Substitutions in a minibinder against a YtxH domain-containing protein

The target is the YtxH domain-containing protein from Candidatus Magasanikbacteria.

Target sequence: MGKFNKGVVLGGVLGAALVWLNTTTKGKEYRSKLVDHAAEVYERVKQEVQESGAMEKMNRNKYVALVKKTVDKYAIENDMAQNVKNMLVRLLSSQWTTFKKEIKK

Starting minibinder sequence: MDEVIREVYEEAENLPEEFRSEVARFLEEVYEEFRRTRDLRKVVARLKEFFDEFMKRHPGARDPDIQLAIMELLLYFLIRLDELVQEEEEEQ

Predicted structure:
């Protein structure tokens, strides 16, 4: 956790909102779990794109579809509540611009 | 019906019934303002202010689980608006 903070990396207004979660005890716990889940799924999505060779053909719609597919598998593995699953999909879907920049390095 | 408004009402069903209408109507108001201003920073400020005021008006909403459910809905709403801004910028 100290070596990497996806909440801060996500930045902008979303970063501010994630920090706002720290103002309550349950919000802090939720933020920590959400960020950890998002980091894990994000890395899985990135690896899938790299292994499939689809980087140059990737667009927002394909990225979002892959996020949903990956979250579905991840949610089963982690016995995740539906509301957390929905939030994870939304958060990761909103990261397309960041994702696109990373896969083109 | 606007997709964002529909989603707000669907996600608000996770709240205790006594709080659903007030939170959902607030988010409708913020969404309509956002449509005119496109200012996500103002949205964040409005959400934080509403949360603090809501907790003052509704002692029953101070229950940690209810607090979290409300925070979760407000976060979901913000993320959805951020997505709309990004999608519009890409289509231009």
């Amino acid at each position: 956790m100290g070596k990497f903070n996806k909440g801060v990396v996500l930045g902008g207004v979303l970063g501010a909102a994630l920090v706002w979660l720290n103002t309550t005890t349950k919000g802090k716990e939720y933020r920590s779990k959400l960020v950890d889940h998002a980091a894990e799924v994000y890395e899985r999505v990135k690896q899938e794109v790299q292994e499939s060779g689809a980087m140059e053909k990737m667009n927002r719609n394909k990225y979002v579809a892959l996020v949903k597919k990956t979250v579905d598998k991840y949610a089963i593995e982690n016995d995740m509540a539906q509301n957390v699953k929905n939030m994870l999909v939304r958060l990761l879907s909103s990261q397309w611009t960041t994702f696109k920049k990373e896969i083109k390095k | 019906m606007d997709e964002v408004i529909r989603e707000v009402y669907e996600e608000a069903e996770n709240l205790p019934e006594e709080f659903r209408s007030e939170v959902a109507r607030f988010l409708e108001e913020v969404y309509e303002e956002f449509r005119r201003t496109r200012d996500l920073r103002k949205v964040v400020a409005r959400l934080k202010e509403f949360f603090d005021e809501f907790m003052k008006r509704h002692p029953g909403a101070r229950d940690p689980d209810i607090q979290l459910a409300i925070m979760e809905l407000l976060l979901y709403f913000l993320i959805r608006l951020d997505e709309l801004v990004q999608e519009e910028e890409e289509e231009q």

Every structure and binding outcome here is a computed prediction, with no experimental measurement behind it.

Suppose we are deciding whether to order the F51I/E72F/Y76D variant. Does it bind better or worse than the starting design, our first parent sequence? Much worse, by prediction. In the parent, binder Phe51 rests against target Trp20, Glu72 hydrogen bonds to target Tyr30 and Asn83, and Tyr76 lies against target Arg90. The variant cannot be placed reliably on the target, so we have no new contacts to inspect and cannot single out a substitution. The parent stays.

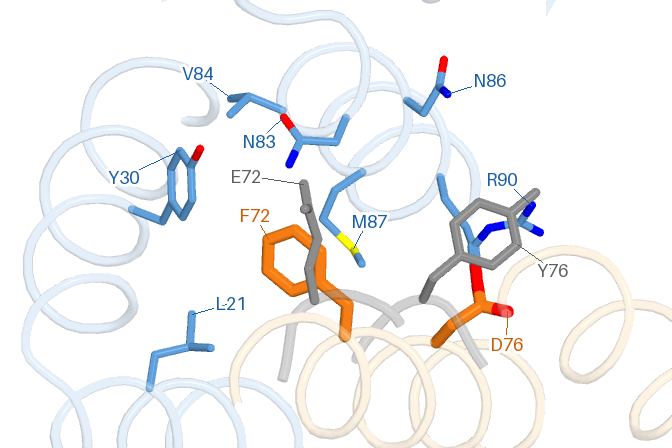
E72F and Y76D near target Tyr30, Asn83 and Arg90, with old side chains in gray, new ones in orange and target residues in blue. Throughout, dashed lines are the polar contacts of just the one model drawn; the text goes by what most predictions agree on, which may be fewer bonds.

Is L75I a good idea or a bad idea for binding? Neither, really: predicted binding holds steady. Binder Leu75, on helix 4, touches target Met87. Isoleucine keeps that contact and also reaches target Ala17, Trp20 and Leu21, while nearby packing is gained in some places and lost in others. The site seems to accept either aliphatic shape, and the parent sequence is kept.

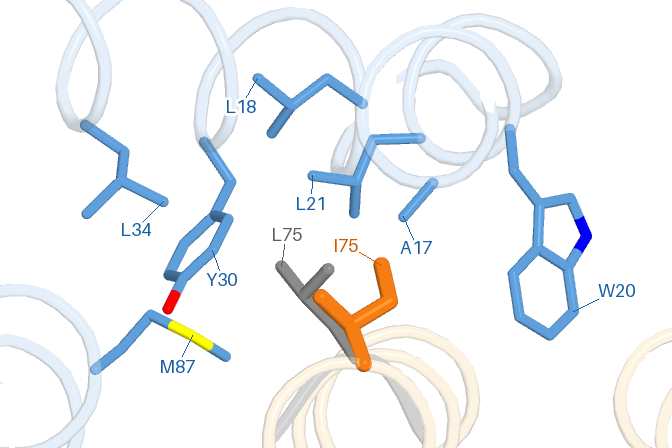
L75I among target Ala17, Trp20, Leu21 and Met87.

How would you rate L68Y/Q86W/E87Y? Most likely very harmful, according to the prediction. In the parent, Leu68 sits against target Lys26 and Tyr30, Gln86 hydrogen bonds to target Thr97 and the backbone of Ser94, and Glu87 meets target Arg60. The variant yields no trustworthy bound structure. Large aromatic rings may crowd this face of helix 4, though their effects cannot be separated, and none is carried forward.

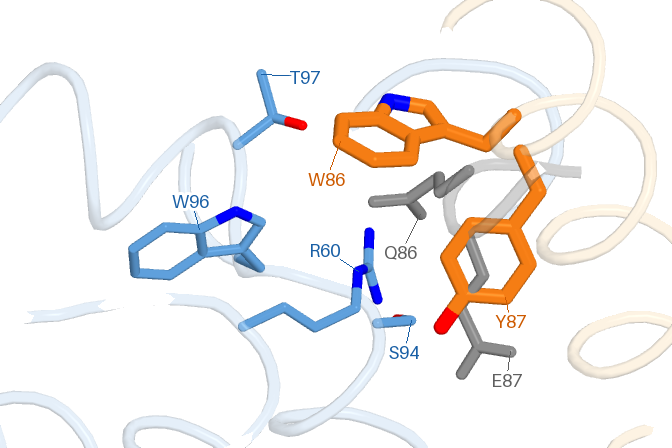
Q86W and E87Y beside target Arg60, Ser94, Trp96 and Thr97.

Is binding lower or higher after F51H/E72I/E83I? Lower, as modelled, so the parent stands. Binder His51 still meets target Trp20. Ile72 stays against target Tyr30 but cannot hydrogen bond to it or to Asn83. Ile83 keeps touching target Ser94 and gives up the salt bridge to target Arg90, which pairs with binder Glu7 instead. Lost polar contacts are a plausible cause, but this round alone cannot say which matters.

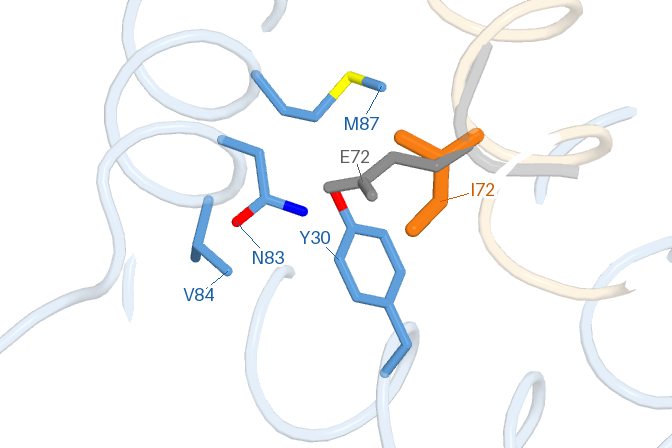
E72I with target Tyr30, Asn83, Val84 and Met87.

Would a V44L variant bind better or worse than the parent sequence? Better; predicted binding improves. Binder Val44, on helix 3, reaches only target Val13. Leucine, one carbon larger, also covers target Ala16 and Ala17, and binder Phe51 picks up a contact with target Thr24. Alanines leave room on the surface of a helix, and the longer nonpolar side chain probably fills it. V44L joins the parent sequence.

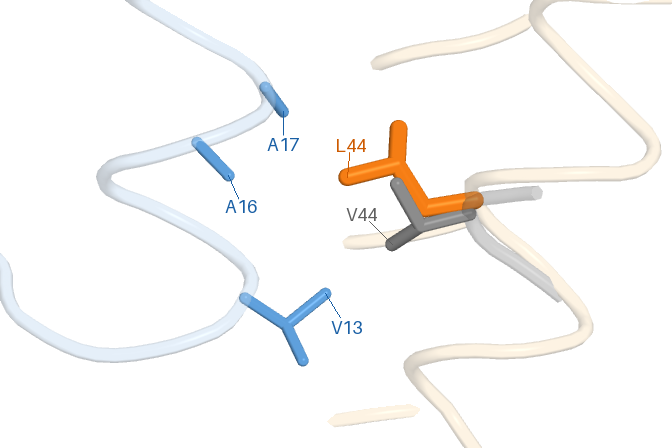
V44L against target Val13, Ala16 and Ala17.

What about M71N, good idea or bad? A bad one: computed binding drops sharply. Binder Met71, on helix 4, lies across target Trp20, Leu21 and Thr24, and asparagine retains only Leu21. A short, polar amide is probably a poor cover for this largely nonpolar patch. New polar contacts farther along the helix, with target Arg90 and Lys100, do not make up for it. Met71 stays.

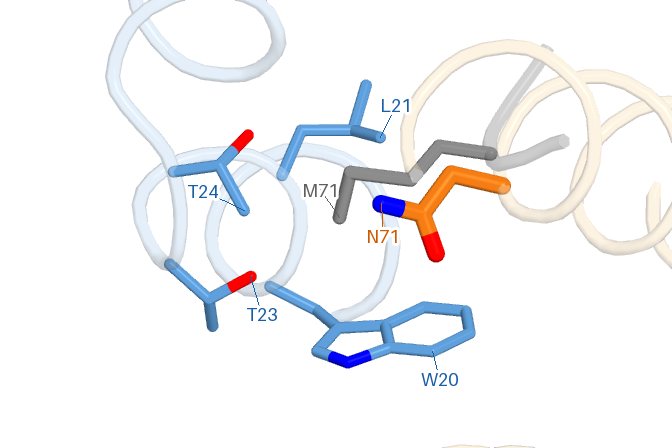
M71N near target Trp20, Leu21 and Thr24.

How does Q86E rate as a modification? Harmful, the prediction suggests, and it is left behind. The amide of binder Gln86 hydrogen bonds to target Thr97 and to the backbone of target Ser94. Glutamate keeps only the Thr97 bond. It has nearly the same shape but no hydrogen to donate to a backbone carbonyl, which may explain the loss.

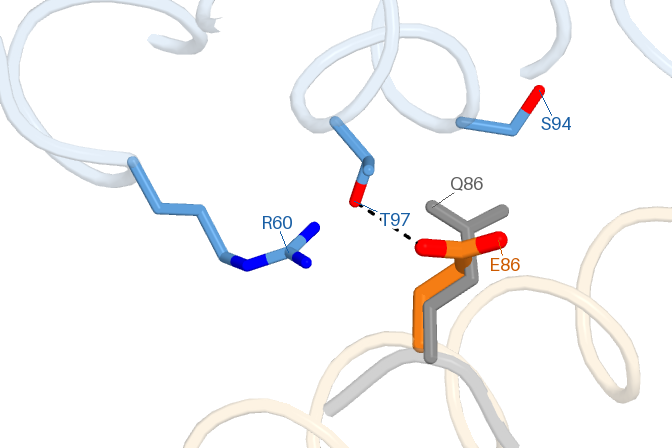
Q86E with target Arg60, Ser94 and Thr97.

Does M71R leave binding lower or higher? Far lower, by prediction. Arginine is long enough to lie against target Trp20 and Leu21, and it adds hydrogen bonds to target Thr23 and the Trp20 backbone. Elsewhere, binder Leu68 loses touch with target Lys26. The likely lesson is that extra hydrogen bonds need not repay the cost of putting a charge among nonpolar side chains. The parent is unchanged.

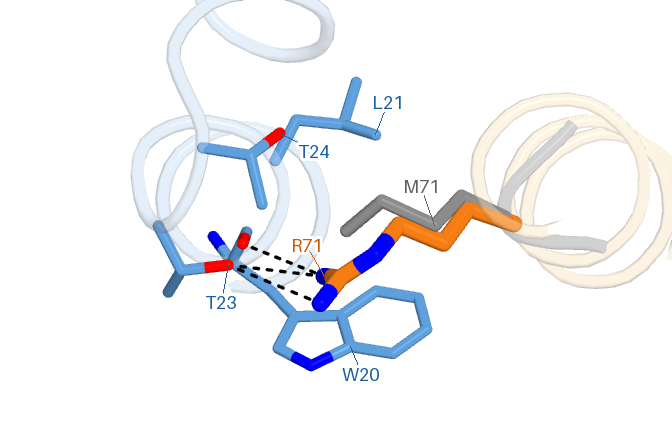
M71R beside target Trp20, Leu21 and Thr23.

If we ordered R41G/D65N/Q86I, should we expect better or worse binding? Worse; modelled binding drops. Binder position 41 only grazes target Val13, as arginine or as glycine. Asn65 turns a salt bridge with target Lys26 into a hydrogen bond. Ile86 touches target Ser94 but makes neither of glutamine's hydrogen bonds, and binder Glu90 loses its salt bridge to target Arg60. Any of these losses could contribute, and we keep the parent.

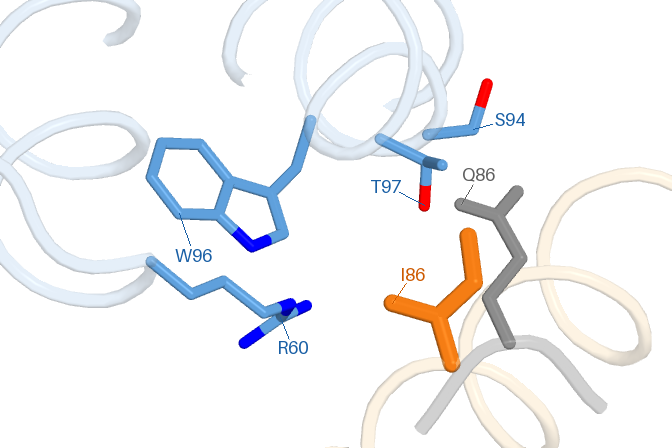
Q86I near target Arg60, Ser94 and Thr97.

Good idea or bad idea: E72L? Bad, since predicted affinity falls. Binder Glu72 hydrogen bonds to target Tyr30 and Asn83. Leucine remains against Tyr30 and adds contact with target Met87, but it offers nothing to a hydroxyl or an amide. Because this substitution comes alone, it suggests that those hydrogen bonds are worth more than the added packing. Glu72 is retained.

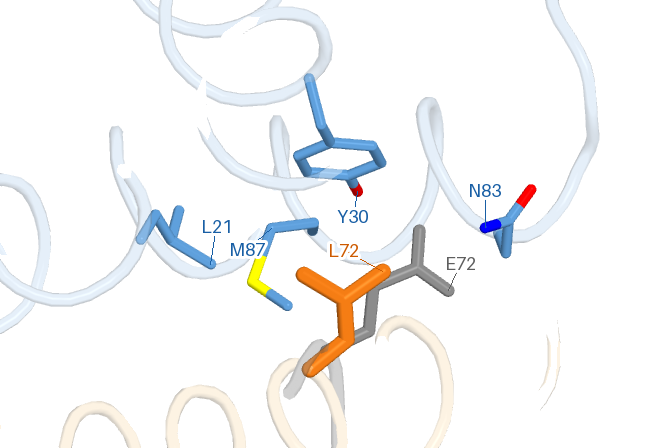
E72L among target Tyr30, Asn83 and Met87.

What rating would you give M71F? Very harmful, most likely, as computed binding falls steeply. Phenylalanine is nonpolar and still meets target Trp20 and Leu21, though not Thr24. Farther off, binder Leu68 parts from target Lys26 and binder Glu83 loses its salt bridge to target Arg90. Perhaps a rigid ring shifts the helix where flexible methionine can settle in, so that shape matters along with hydrophobicity. The parent stays.

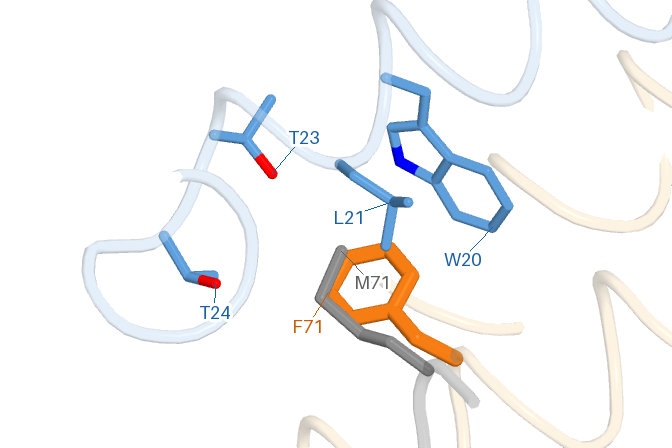
M71F with target Trp20, Leu21 and Thr24.

After L40S, is binding lower or higher? Much lower in the prediction, so the substitution is dropped. Binder Leu40, on helix 3, leans on target Val13. Serine still touches that valine, so the contacts alone do not explain a loss this large. A small hydroxyl side chain presumably buries the valine less well, or gives less support to the binder's own fold.

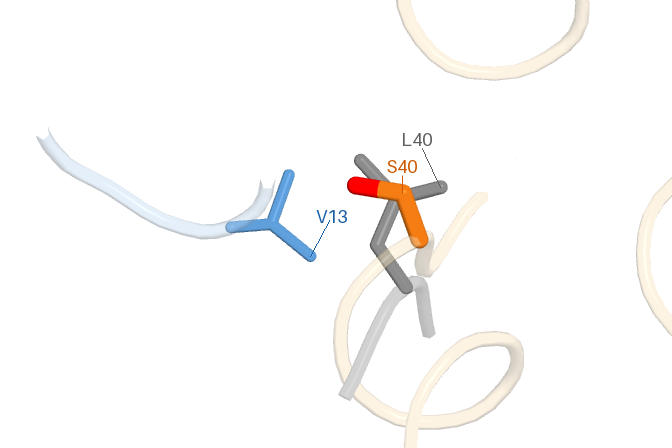
L40S next to target Val13.

Consider ordering M71Y/E72L/L74E: is it better or worse than the parent sequence? Far worse, by computation. The parent uses Met71 and Leu74 to cover target Trp20, and Glu72 to bond with target Tyr30 and Asn83. No dependable complex emerges for the variant. E72L is already unfavorable alone, and a ring at 71 and a charge at 74 plausibly add to the damage, in shares we cannot assign. None is kept.

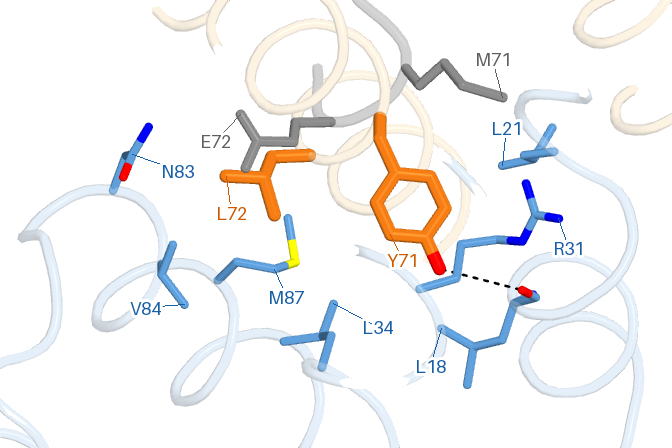
M71Y and E72L near target Leu21, Asn83 and Met87.

Is L44R/R80K/E90D a good or a bad idea? A bad idea, with a large predicted drop. Binder Arg44 touches target Val13 and Ala16 but loses Ala17. Lys80 has no steady contact, whereas Arg80 lies against the like-charged target Arg90. Asp90 keeps glutamate's bonds to target Arg60 and Trp96 and adds a salt bridge to target Lys100. The charge at nonpolar position 44 is a natural suspect, but no variant isolates it. The parent carries on.

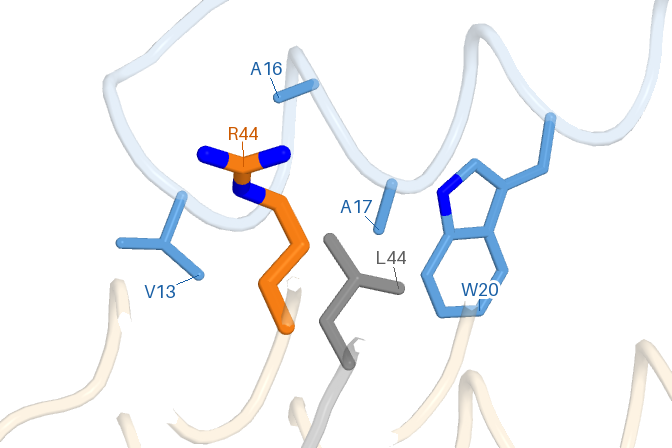
L44R beside target Val13, Ala16, Ala17 and Trp20.

How would you rate F51H/D82Y/E83I? Beneficial, most likely: predicted binding improves. Binder Asp82 touches only target Leu14, whereas Tyr82 spans target Val13, Leu14 and Ser94. Ile83 lies against target Ser93 and Ser94, and binder Glu7 takes over the salt bridge to target Arg90. His51 keeps target Trp20 but loses Thr24, and binder Tyr76 gains target Asn86 and Met87.

Replacing two acids with uncharged side chains plausibly extends the buried surface. F51H and E83I also appear in the unfavorable fourth round, but that variant differs at binder positions 44, 72 and 82, so Tyr82 cannot take sole credit. All three substitutions enter the parent sequence.

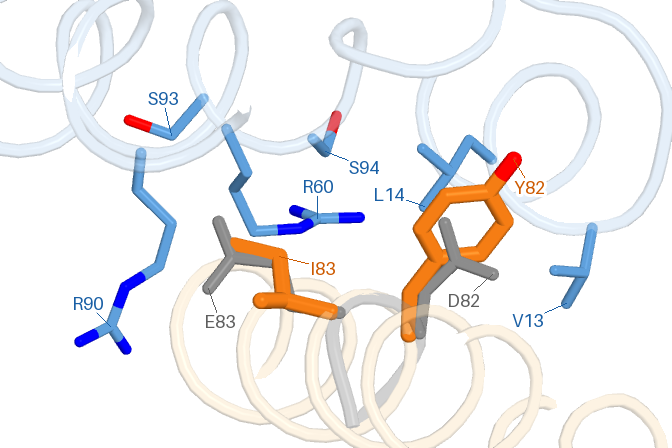
E83I and D82Y with target Val13, Leu14, Arg90, Ser93 and Ser94.

On this new parent, is binding lower or higher after E72I? Lower, as predicted by the model, and Glu72 stays. Like leucine, isoleucine holds on to target Tyr30 while forfeiting the hydrogen bonds to it and to target Asn83. Seeing E72I alone supports the idea that it contributes to the loss in the fourth round.

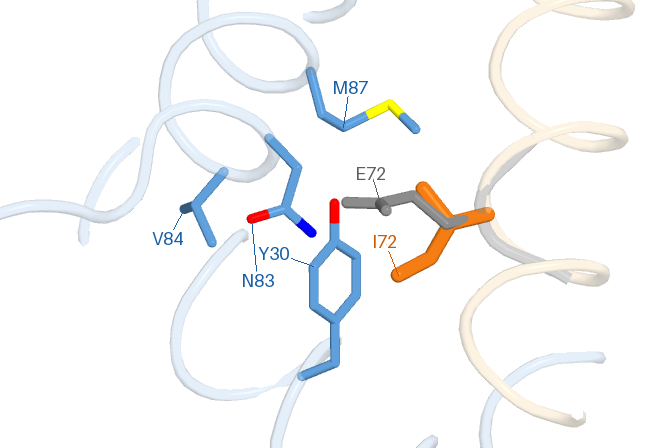
E72I near target Tyr30, Asn83 and Met87.

Were we to order Y76S, would it bind better or worse? Worse; expected binding drops. Binder Tyr76 spreads over target Asn86, Met87 and Arg90, with a backbone hydrogen bond to Arg90. Serine keeps only some packing against Arg90, and a new salt bridge from binder Glu11 to that arginine does not compensate. The breadth of the ring seems to matter, and the parent keeps it.

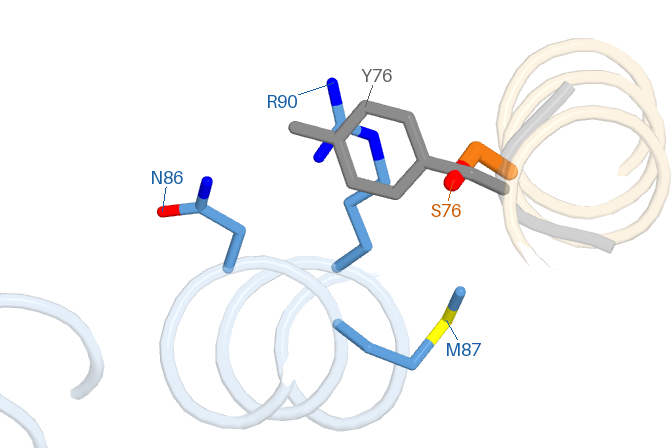
Y76S beside target Asn86, Met87 and Arg90.

And E72K, good idea or bad? Bad; affinity is predicted to fall. Lysine still rests on target Tyr30, but despite its polar tip it makes neither of glutamate's hydrogen bonds to target Tyr30 and Asn83. These partners appear to favor an acceptor at the right distance, which a carboxylate supplies and lysine cannot. The parent is unchanged.

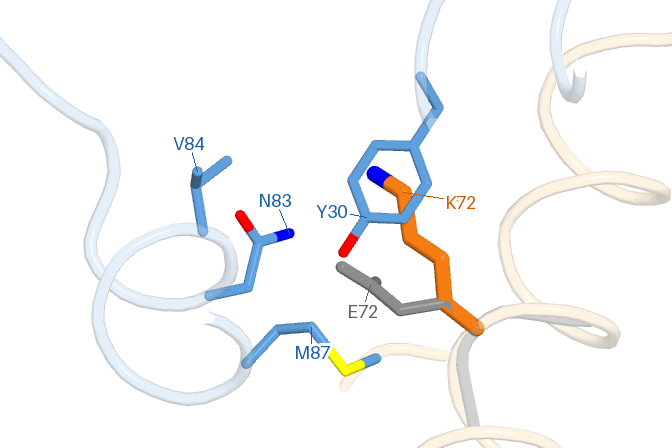
E72K with target Tyr30, Asn83, Val84 and Met87.

How does E7Q rate? Harmful, going by the prediction, so it is not adopted. Binder Glu7, on helix 1, forms a salt bridge with target Arg90, while glutamine makes no lasting contact with the target. Binder Glu11 pairs with Arg90 instead, but binder Tyr76 loses target Asn86 and Met87. Glu7 may hold the arginine in a position that suits the surrounding packing.

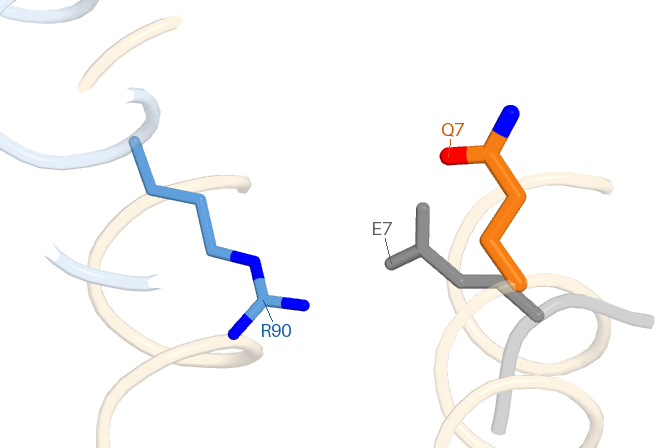
E7Q near target Arg90.

The best design overall comes from the fifteenth round and carries V44L/F51H/D82Y/E83I. It is predicted to bind far better than the start, with a confidently modelled interface.

Final sequence: MDEVIREVYEEAENLPEEFRSEVARFLEEVYEEFRRTRDLRKVLARLKEFHDEFMKRHPGARDPDIQLAIMELLLYFLIRLYILVQEEEEEQ

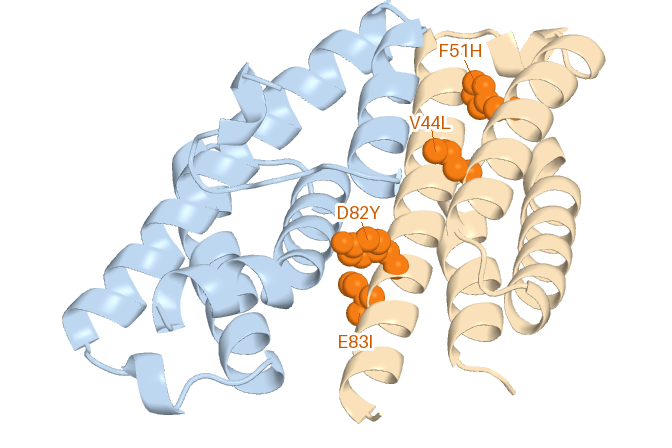
The whole final complex, with the target in pale blue, the binder in pale orange and the side chains that differ from the start as orange spheres.

So what does this target want from a binder? Along target Val13, Ala16, Ala17, Trp20 and Leu21, the predictions favor well-fitted nonpolar side chains: leucines at binder positions 40 and 44, and flexible methionine at 71. Position 75 accepts leucine or isoleucine. They favor a broad Tyr76 over target Asn86, Met87 and Arg90, and, as a set with His51, Tyr82 and Ile83 around target Leu14 and Ser94.

At the polar sites, the predictions favor specific partners: binder Glu72 for target Tyr30 and Asn83, binder Gln86 for the backbone of target Ser94, and, in the final design, binder Glu7 for target Arg90. They argue against shrinking binder Leu40 or Tyr76 to serine, putting a polar, charged or aromatic residue at 71, and trading a matched hydrogen bond for a little more packing.